User: An aspartate sits among leucines, a valine and arginines on a mostly helical patch of my target, a LuxR family two-component transcriptional regulator from Betaproteobacteria. How does my nanobody meet it?

Target: MEATVLIADDHPLFREAMRLVVSSALGEGSEIVECESLDAALDAVRRNPAIELAMIDINMPGMDGLAGLARLRQQAPTLPVIVVSADERHSTVEAAMSVGASGFIPKSFSRDSMTEAVNAVLGGDIYLPPSLADRDTGVPGSSPEQLQDLASRLALLTKQERCVLDYIVGGKSNKVVAIELNIAESTVKAHVSAILRKLKVSSRTQAVIKVGALLRM

Starting nanobody: QVQLQESGGGLVQAGGSLRLTCALSERSFIIITMGWFRQPPGKEREFVASLRTRSGRTHYTDSVKGRFTISRDNAENTLYLQMNSLKTEDTAVYYCAAGPLPGSTRPEYWWYWGQGTQVTVSS

The predicted pose of the binder on its target:
Amino acid sequence: MEATVLIADDHPLFREAMRLVVSSALGEGSEIVECESLDAALDAVRRNPAIELAMIDINMPGMDGLAGLARLRQQAPTLPVIVVSADERHSTVEAAMSVGASGFIPKSFSRDSMTEAVNAVLGGDIYLPPSLADRDTGVPGSSPEQLQDLASRLALLTKQERCVLDYIVGGKSNKVVAIELNIAESTVKAHVSAILRKLKVSSRTQAVIKVGALLRM
Amino acid sequence: QVQLQESGGGLVQAGGSLRLTCALSERSFIIITMGWFRQPPGKEREFVASLRTRSGRTHYTDSVKGRFTISRDNAENTLYLQMNSLKTEDTAVYYCAAGPLPGSTRPEYWWYWGQGTQVTVSS
Repeated sequence: MEATVLIADDHPLFREAMRLVVSSALGEGSEIVECESLDAALDAVRRNPAIELAMIDINMPGMDGLAGLARLRQQAPTLPVIVVSADERHSTVEAAMSVGASGFIPKSFSRDSMTEAVNAVLGGDIYLPPSLADRDTGVPGSSPEQLQDLASRLALLTKQERCVLDYIVGGKSNKVVAIELNIAESTVKAHVSAILRKLKVSSRTQAVIKVGALLRM
Repeated sequence: QVQLQESGGGLVQAGGSLRLTCALSERSFIIITMGWFRQPPGKEREFVASLRTRSGRTHYTDSVKGRFTISRDNAENTLYLQMNSLKTEDTAVYYCAAGPLPGSTRPEYWWYWGQGTQVTVSS
């Protein structure tokens, strides 16, 4: 199984630790792209559409806190992003999730816990630190009116967009969706981008969370 | 790909009962609502009943309240419409439908449709 993971952190020892996490989660055949700044990460994502996951430190050069994450989300809204941070405060986790992060890993986590988080996100789940386990998703703005607007926008999806959305809400990667639909992965990414625009959400993570919230109504 | 298949239609005398079944070909995470519509002879398709897939909350058109019951199998992908105390005006082609929009009675907002099953209520 081939997977390409971006690791962006300006600390060489932590990048090495994350390489071990990725190898544990995906096996030695996985490809790892390493970056030390936001600009390098943005360039890597543009140059390498095979990147399936990004693990991003919010404290590296160019990030400007969560503003840099927002820039990455804008450029690659279909790419799952795990924020890795020494700042474990509830407010920081909530902010990262509102920008569209697919997971949040404290740098204090063990290798086994980080591996679990990587596997969960690659499987389509949202990963939150256990300290937030019994809360709402932490995504603000899920009022009944906003959920009804989302439902109305869902009704406007094309037939193919419905199929793609159903797979990604079901936890399938772009690569798996491409195989299941017998289409190119780049076509899946284009469908996901179109879905996000129509639903007025900024990321596949937000789409998954909000559809789940709609189902619970 | 989601497909819907109705069964259980037929001829019944007024006051009788029928149970319609709708099988979904596969599970879907984005089907928020399932329901039934009907098309009486010479008339447009009209809403009958709906069910929210997770909460089980139901909604019925006024003319069928108390007589029809929409329900869903726990194991699955099967929607039912129990029709009791049938009247001649219930004669129609009945369609199973599924879609994302809770509370909608407008056919254009429903994504998936079955082929329909005929229900004929004789006097």

Advisor: All structures and outcomes here are computed predictions, not laboratory measurements. That aspartate, target Asp166, hydrogen-bonds to binder Ser28 and the backbone of Phe29 in CDR1. Binder Phe29 and Ile30 lie against target Val169, and Ile32 against target Leu214 and Leu215. CDR2 reaches the target's C-terminus, while CDR3 covers target Ala151, Leu154, Ala155, Leu157 and Arg162.

User: What does p.Ile32Val do in the binder's CDR1?

Advisor: Predicted affinity is higher, and this mutant becomes the parent sequence. The shorter valine keeps target Leu215 but leaves Leu214, and the pose shifts. Binder Tyr112 gains a hydrogen bond to target Asp166 as Phe29 loses its own, binder Gln1 bonds to target Tyr167, and binder Ile30 trades target Arg162 and Leu165 for Leu215. The benefit may come from this reseating.

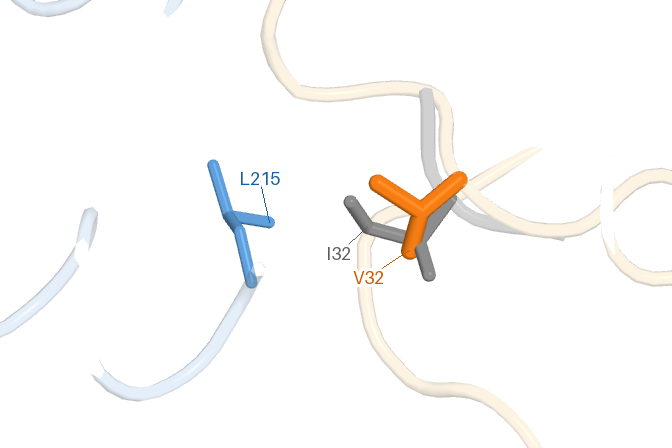
The p.Ile32Val change beside target Leu215, with the old binder laid onto the new pose, the old side chain gray, the new orange and the target blue. Here and below, any dashes link polar atoms that lie close in one sampled model; the discussion ignores those that don't recur across predictions.

User: And p.Tyr109Leu, in CDR3?

Advisor: It is superior by the score and is carried forward. Both side chains rest on target Ala155, so the contacts do not explain the gain.

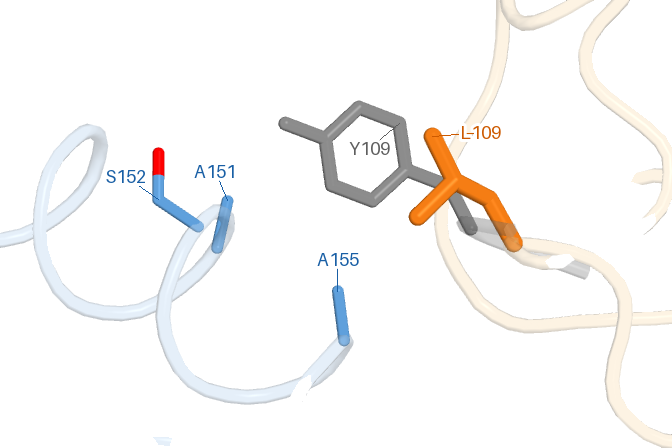
The p.Tyr109Leu change near target Ala151, Ser152 and Ala155.

User: How does p.Ile30Asn fare in CDR1?

Advisor: It is predicted to destabilize the complex greatly. Isoleucine lies against target Asp166, Val169 and Leu215, whereas the mutant cannot be placed reliably. A polar amide probably suits this largely greasy spot poorly.

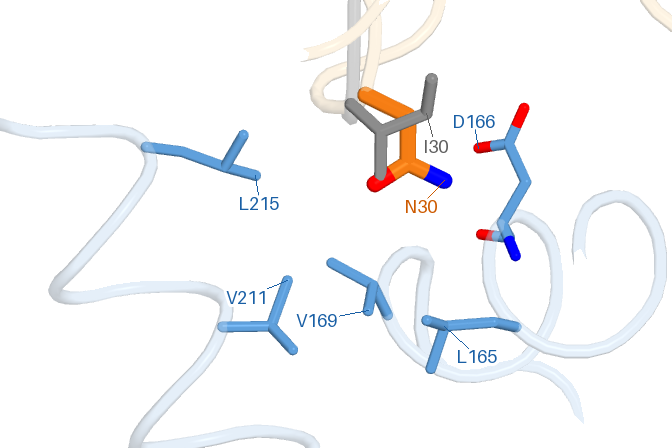
The p.Ile30Asn change on the parent's pose, near target Asp166, Val169 and Leu215.

User: What about p.Trp111Tyr in CDR3?

Advisor: Predicted affinity is far lower. Tryptophan spans target Leu154, Leu157 and Arg162, and with tyrosine no dependable pose emerges. The smaller ring likely cannot cover the same surface.

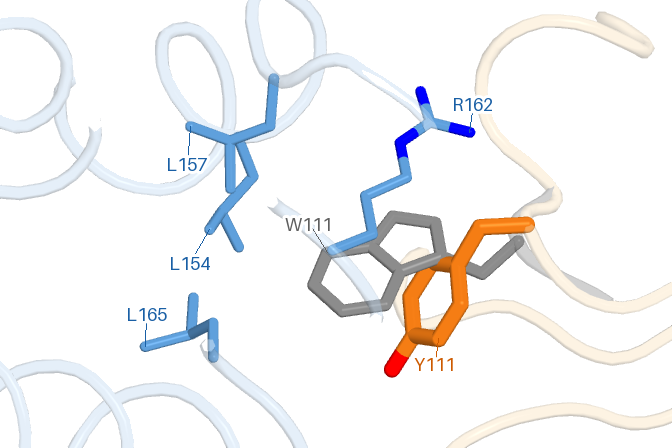
The p.Trp111Tyr change on the parent's pose, near target Leu154, Leu157 and Arg162.

User: And next door, p.Tyr112Arg?

Advisor: This mutant is far inferior by the score. Tyrosine hydrogen-bonds to target Asp166; arginine could in principle pair with that carboxylate, yet the binder's placement becomes uncertain. Opposite charge alone seems insufficient.

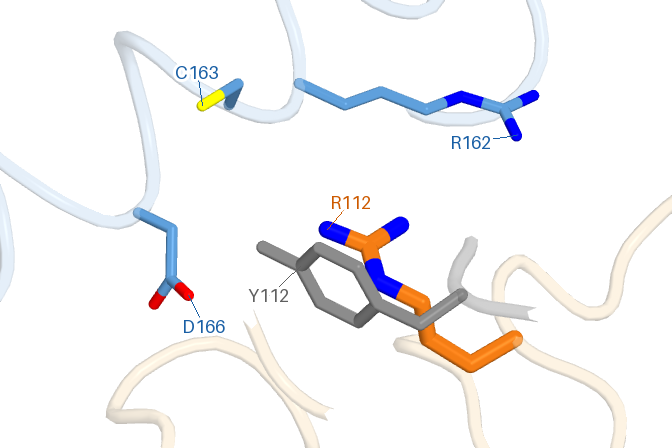
The p.Tyr112Arg change beside target Arg162, Cys163 and Asp166.

User: What happens with p.Ile30Pro?

Advisor: Predicted affinity is much lower. The isoleucine's packing on target Asp166, Val169 and Leu215 gives way to an unresolved pose. Proline is nonpolar, but it restricts the backbone and lacks an amide hydrogen, which may distort CDR1.

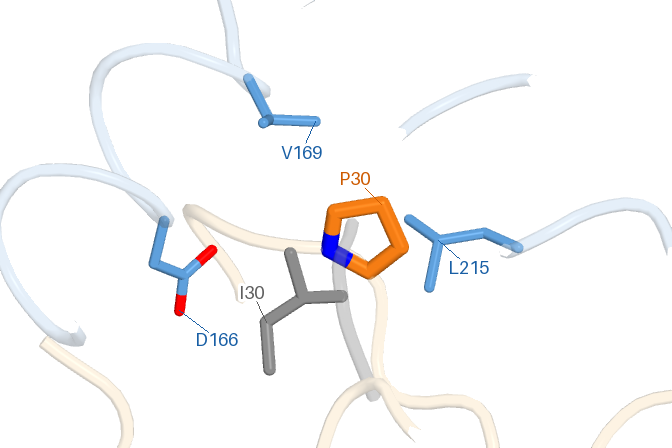
The p.Ile30Pro change on the parent's pose, near target Asp166, Val169 and Leu215.

User: Take p.Ile30Arg + p.Val32Tyr + p.Arg52Asn, across CDR1 and CDR2.

Advisor: Together they are predicted to destabilize the complex severely. In the parent sequence, Ile30 and Val32 share target Leu215, and Arg52 bonds to the backbone of target Met217. The mutant has no trustworthy pose. Crowding in CDR1 is plausible, but no single change can be blamed.

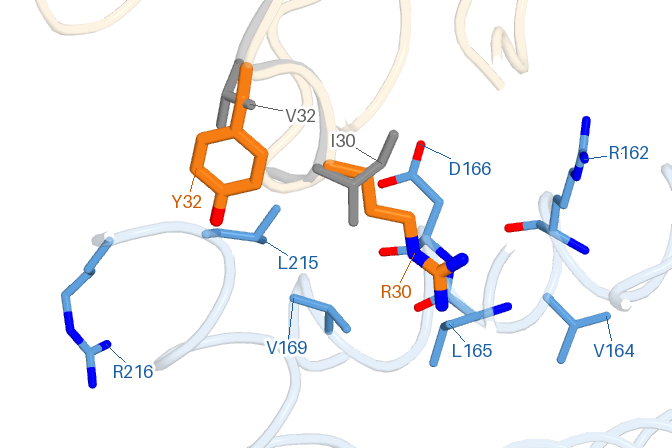
The p.Ile30Arg + p.Val32Tyr changes on the parent's pose, near target Asp166, Val169 and Leu215.

User: What does p.Phe29Asn do in CDR1?

Advisor: By the score it is far inferior. Phenylalanine covers target Val169 and Gly170; asparagine keeps Val169 and adds a backbone hydrogen bond to Asp166. Despite some new packing elsewhere, binder Ile30 leaves target Leu215, and binder Gln1 and Glu108 lose their bonds to target Tyr167 and Arg162. The losses apparently outweigh the gains.

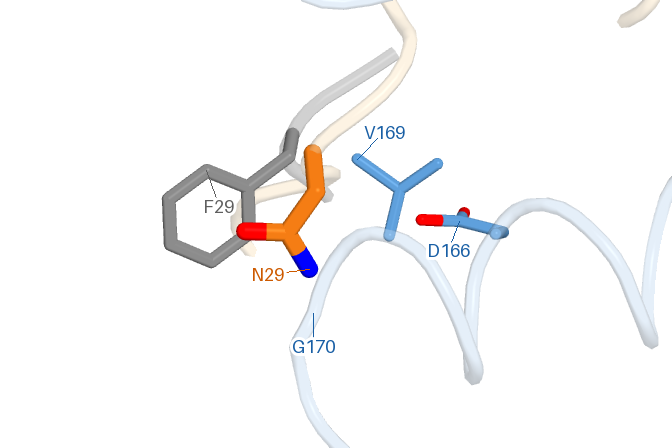
The p.Phe29Asn change beside target Asp166, Val169 and Gly170.

User: How about p.Tyr112Leu?

Advisor: Predicted affinity is lower. Leucine has no hydroxyl to offer target Asp166 and finds no lasting contact. Binder Ile30 picks up a backbone bond to that aspartate, but binder Gln1, Glu108 and Leu109 all lose contacts. Tyrosine may help hold this pose.

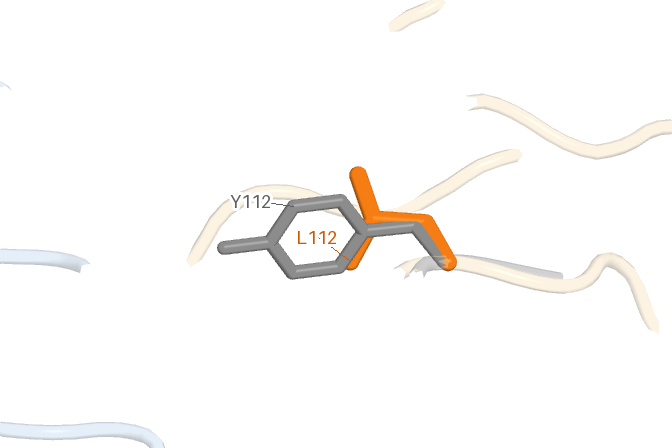
The p.Tyr112Leu change, with the old binder laid onto the new pose and no target residue near enough to draw.

User: And p.Pro100Leu, in CDR3?

Advisor: It is predicted to destabilize the complex strongly. Proline only grazes target Leu154 and Leu215, yet with leucine the binder has no convincing placement. Such light contacts hardly explain that; the ring may instead shape the loop.

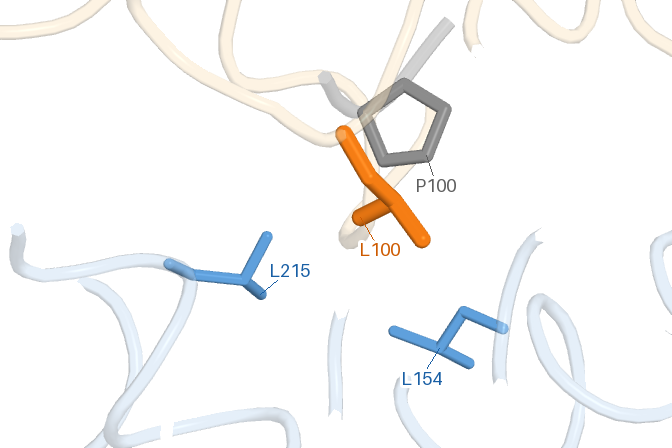
The p.Pro100Leu change near target Leu154 and Leu215.

User: What comes of p.Ser28Ile in CDR1?

Advisor: The mutant is greatly inferior by the score. Serine hydrogen-bonds to target Asp166, while isoleucine leaves the pose in doubt. It probably puts nonpolar bulk where the carboxylate needs a donor.

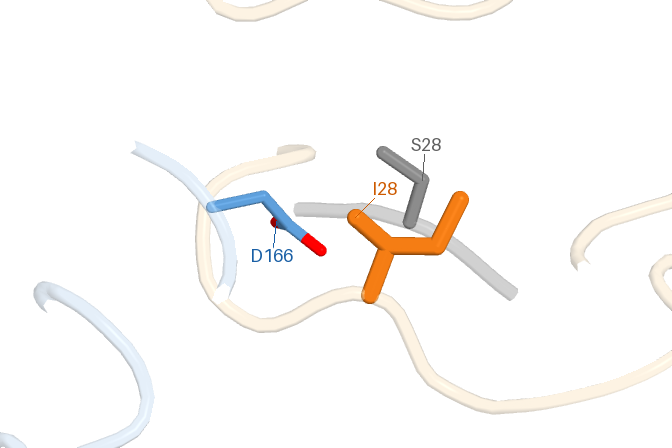
The p.Ser28Ile change beside target Asp166.

User: Consider p.Phe29Asp + p.Ile30Val + p.Tyr112Glu.

Advisor: Predicted affinity is far lower. The original residues engage target Asp166, Val169 and Gly170, and no reliable arrangement replaces them. New carboxylates near the target's aspartate could repel it, though the changes are not separated here.

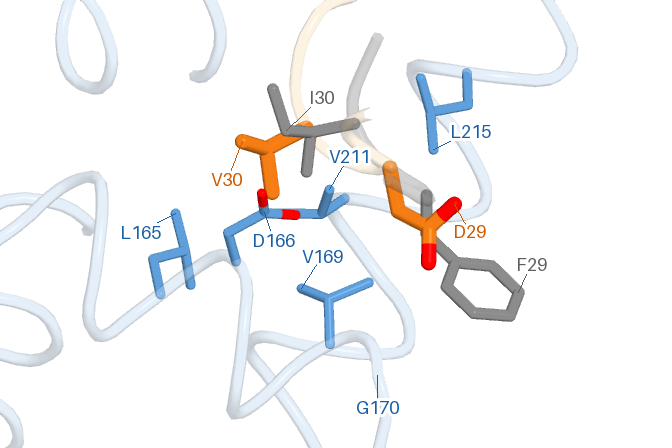
The p.Phe29Asp + p.Ile30Val changes near target Asp166, Val169 and Gly170.

User: What about p.Ile30Val + p.Arg52Asn + p.Leu101Val, one in each CDR?

Advisor: The combination is predicted to stabilize the complex and becomes the parent sequence. Binder Val30 leaves target Leu215, keeps Asp166 and Val169, and adds a backbone bond to Asp166. Binder Asn52 loses the arginine's hold on target Met217, while Val101 stays on target Ala151. Binder Gln1, Glu108 and Leu109 shed contacts, but Pro100 settles on target Leu154, and Pro102 on target Leu214 and Leu215. That closer proline packing may help, though the credit belongs to the whole set.

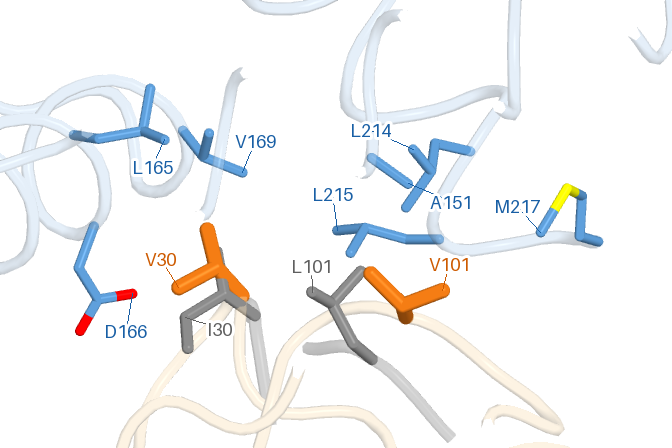
The p.Ile30Val + p.Leu101Val changes near target Ala151, Asp166, Val169 and Leu215.

User: How does p.Val30Arg fare?

Advisor: It is far inferior by the score. Valine fits against target Asp166 and Val169, whereas arginine yields no credible pose. Even beside an acid, this position seems to prefer a compact, branched hydrocarbon.

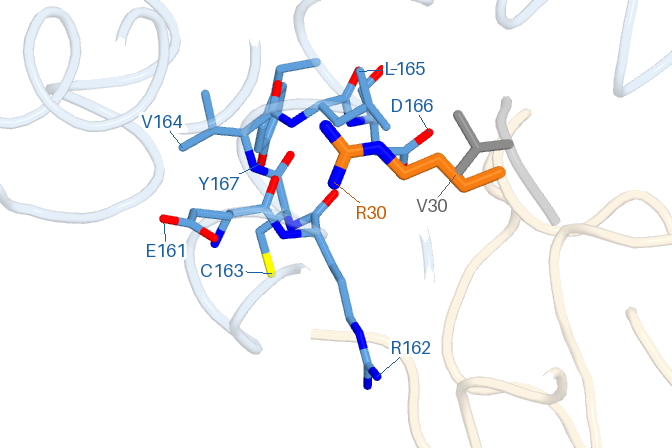
The p.Val30Arg change on the parent's pose, near target Arg162, Leu165 and Asp166.

User: And p.Phe29Asn on this parent sequence?

Advisor: Predicted affinity is higher, and the change is kept. Here phenylalanine touches target Gly170 and already has the backbone bond to Asp166. Asparagine retains both, adds hydrogen bonds to the aspartate's side chain and backbone, and reaches target Val169. Binder Gln1 meets target Cys163, while binder Val30 loses its backbone bond. The same change is far inferior in the earlier background, so the intervening changes probably position the amide to bond.

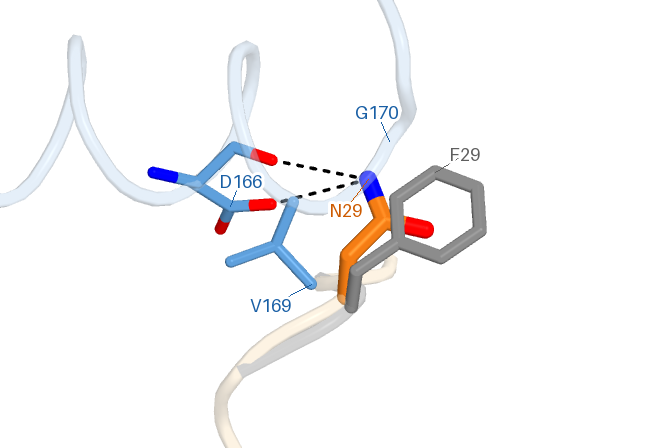
The p.Phe29Asn change beside target Asp166, Val169 and Gly170.

User: What does p.Asn29Ser do?

Advisor: It is predicted to destabilize the complex. Serine keeps target Val169 and the backbone bond to Asp166, but loses target Gly170 and the amide's hydrogen bonds. It is likely too short to replace them.

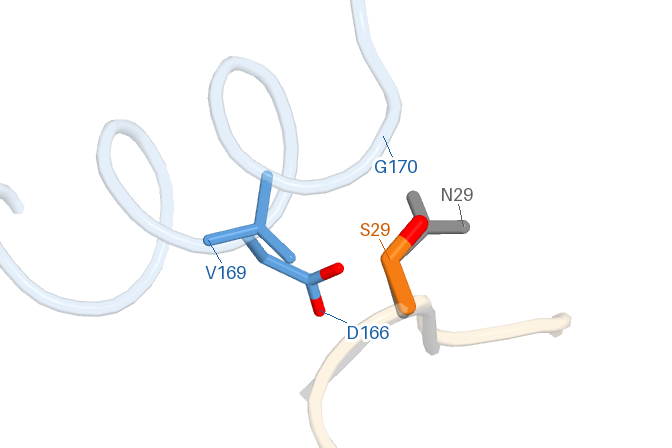
The p.Asn29Ser change beside target Asp166, Val169 and Gly170.

User: Take p.Ser28Glu + p.Arg57Asn + p.Leu109Arg.

Advisor: Predicted affinity is much lower. In the parent sequence, Ser28 bonds to target Asp166, Arg57 in CDR2 bonds to the backbone of target Met217, and Leu109 brushes target Ala151, Ser152 and Ala155. The mutant's placement is uncertain. Repulsion between glutamate and the target's aspartate is one possible cause, but any of the changes may contribute.

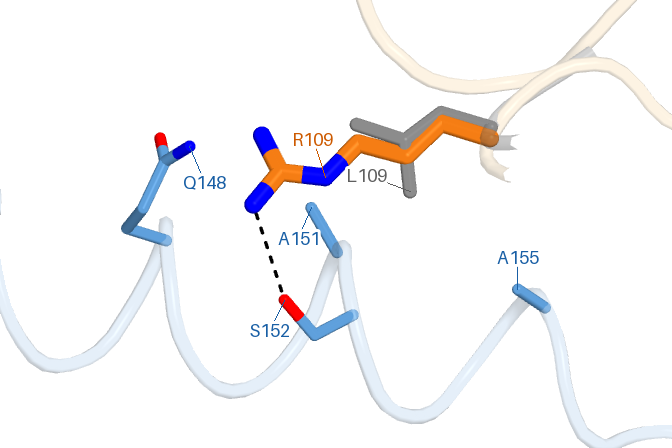
The p.Leu109Arg change near target Gln148, Ala151, Ser152 and Ala155.

User: How about p.Asn29His + p.Arg54Leu + p.Pro102Val?

Advisor: By the score, this mutant is far inferior. Histidine keeps the packing and backbone bond but lacks asparagine's other bonds to target Asp166. Binder position 54 in CDR2 only skims the target either way, and Val102 keeps target Met217 while losing Leu214 and Leu215. Both the polar and nonpolar losses may matter.

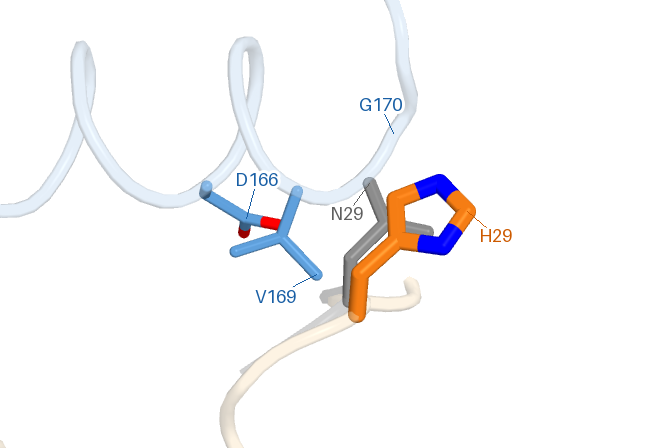
The p.Asn29His change beside target Asp166, Val169 and Gly170.

User: Which design is best overall?

Advisor: The one carrying p.Phe29Asn + p.Ile30Val + p.Ile32Val + p.Arg52Asn + p.Leu101Val + p.Tyr109Leu. It is far superior to the start by the score, with a confidently predicted interface.

Its sequence: QVQLQESGGGLVQAGGSLRLTCALSERSNVIVTMGWFRQPPGKEREFVASLNTRSGRTHYTDSVKGRFTISRDNAENTLYLQMNSLKTEDTAVYYCAAGPVPGSTRPELWWYWGQGTQVTVSS

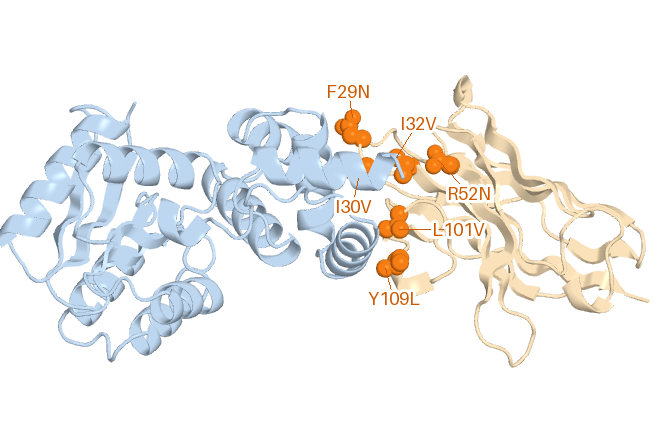
The whole final complex, with the target pale blue, the binder pale orange and side chains that differ from the start as orange spheres.

User: What does this target want from a binder?

Advisor: The predictions favor neutral hydrogen-bond donors around target Asp166: serine at binder position 28 and, given the right background, asparagine at 29. Tyrosine at 112 also outperforms arginine and leucine, although its bond is absent from the final interface.

They favor compact, branched hydrocarbons at binder positions 30 and 32, against target Val169 and Leu215. In CDR3, Trp111 supplies a broad ring across target Leu154, Leu157 and Arg162, while binder Pro100, Val101 and Pro102 cover the neighboring nonpolar surface. Binder Arg57 holds the backbone of target Met217.

They disfavor asparagine, arginine or proline at binder position 30, isoleucine at 28, leucine at 100 and a smaller ring at 111. Acids near target Asp166 also look unfavorable, though that evidence comes only from combined changes.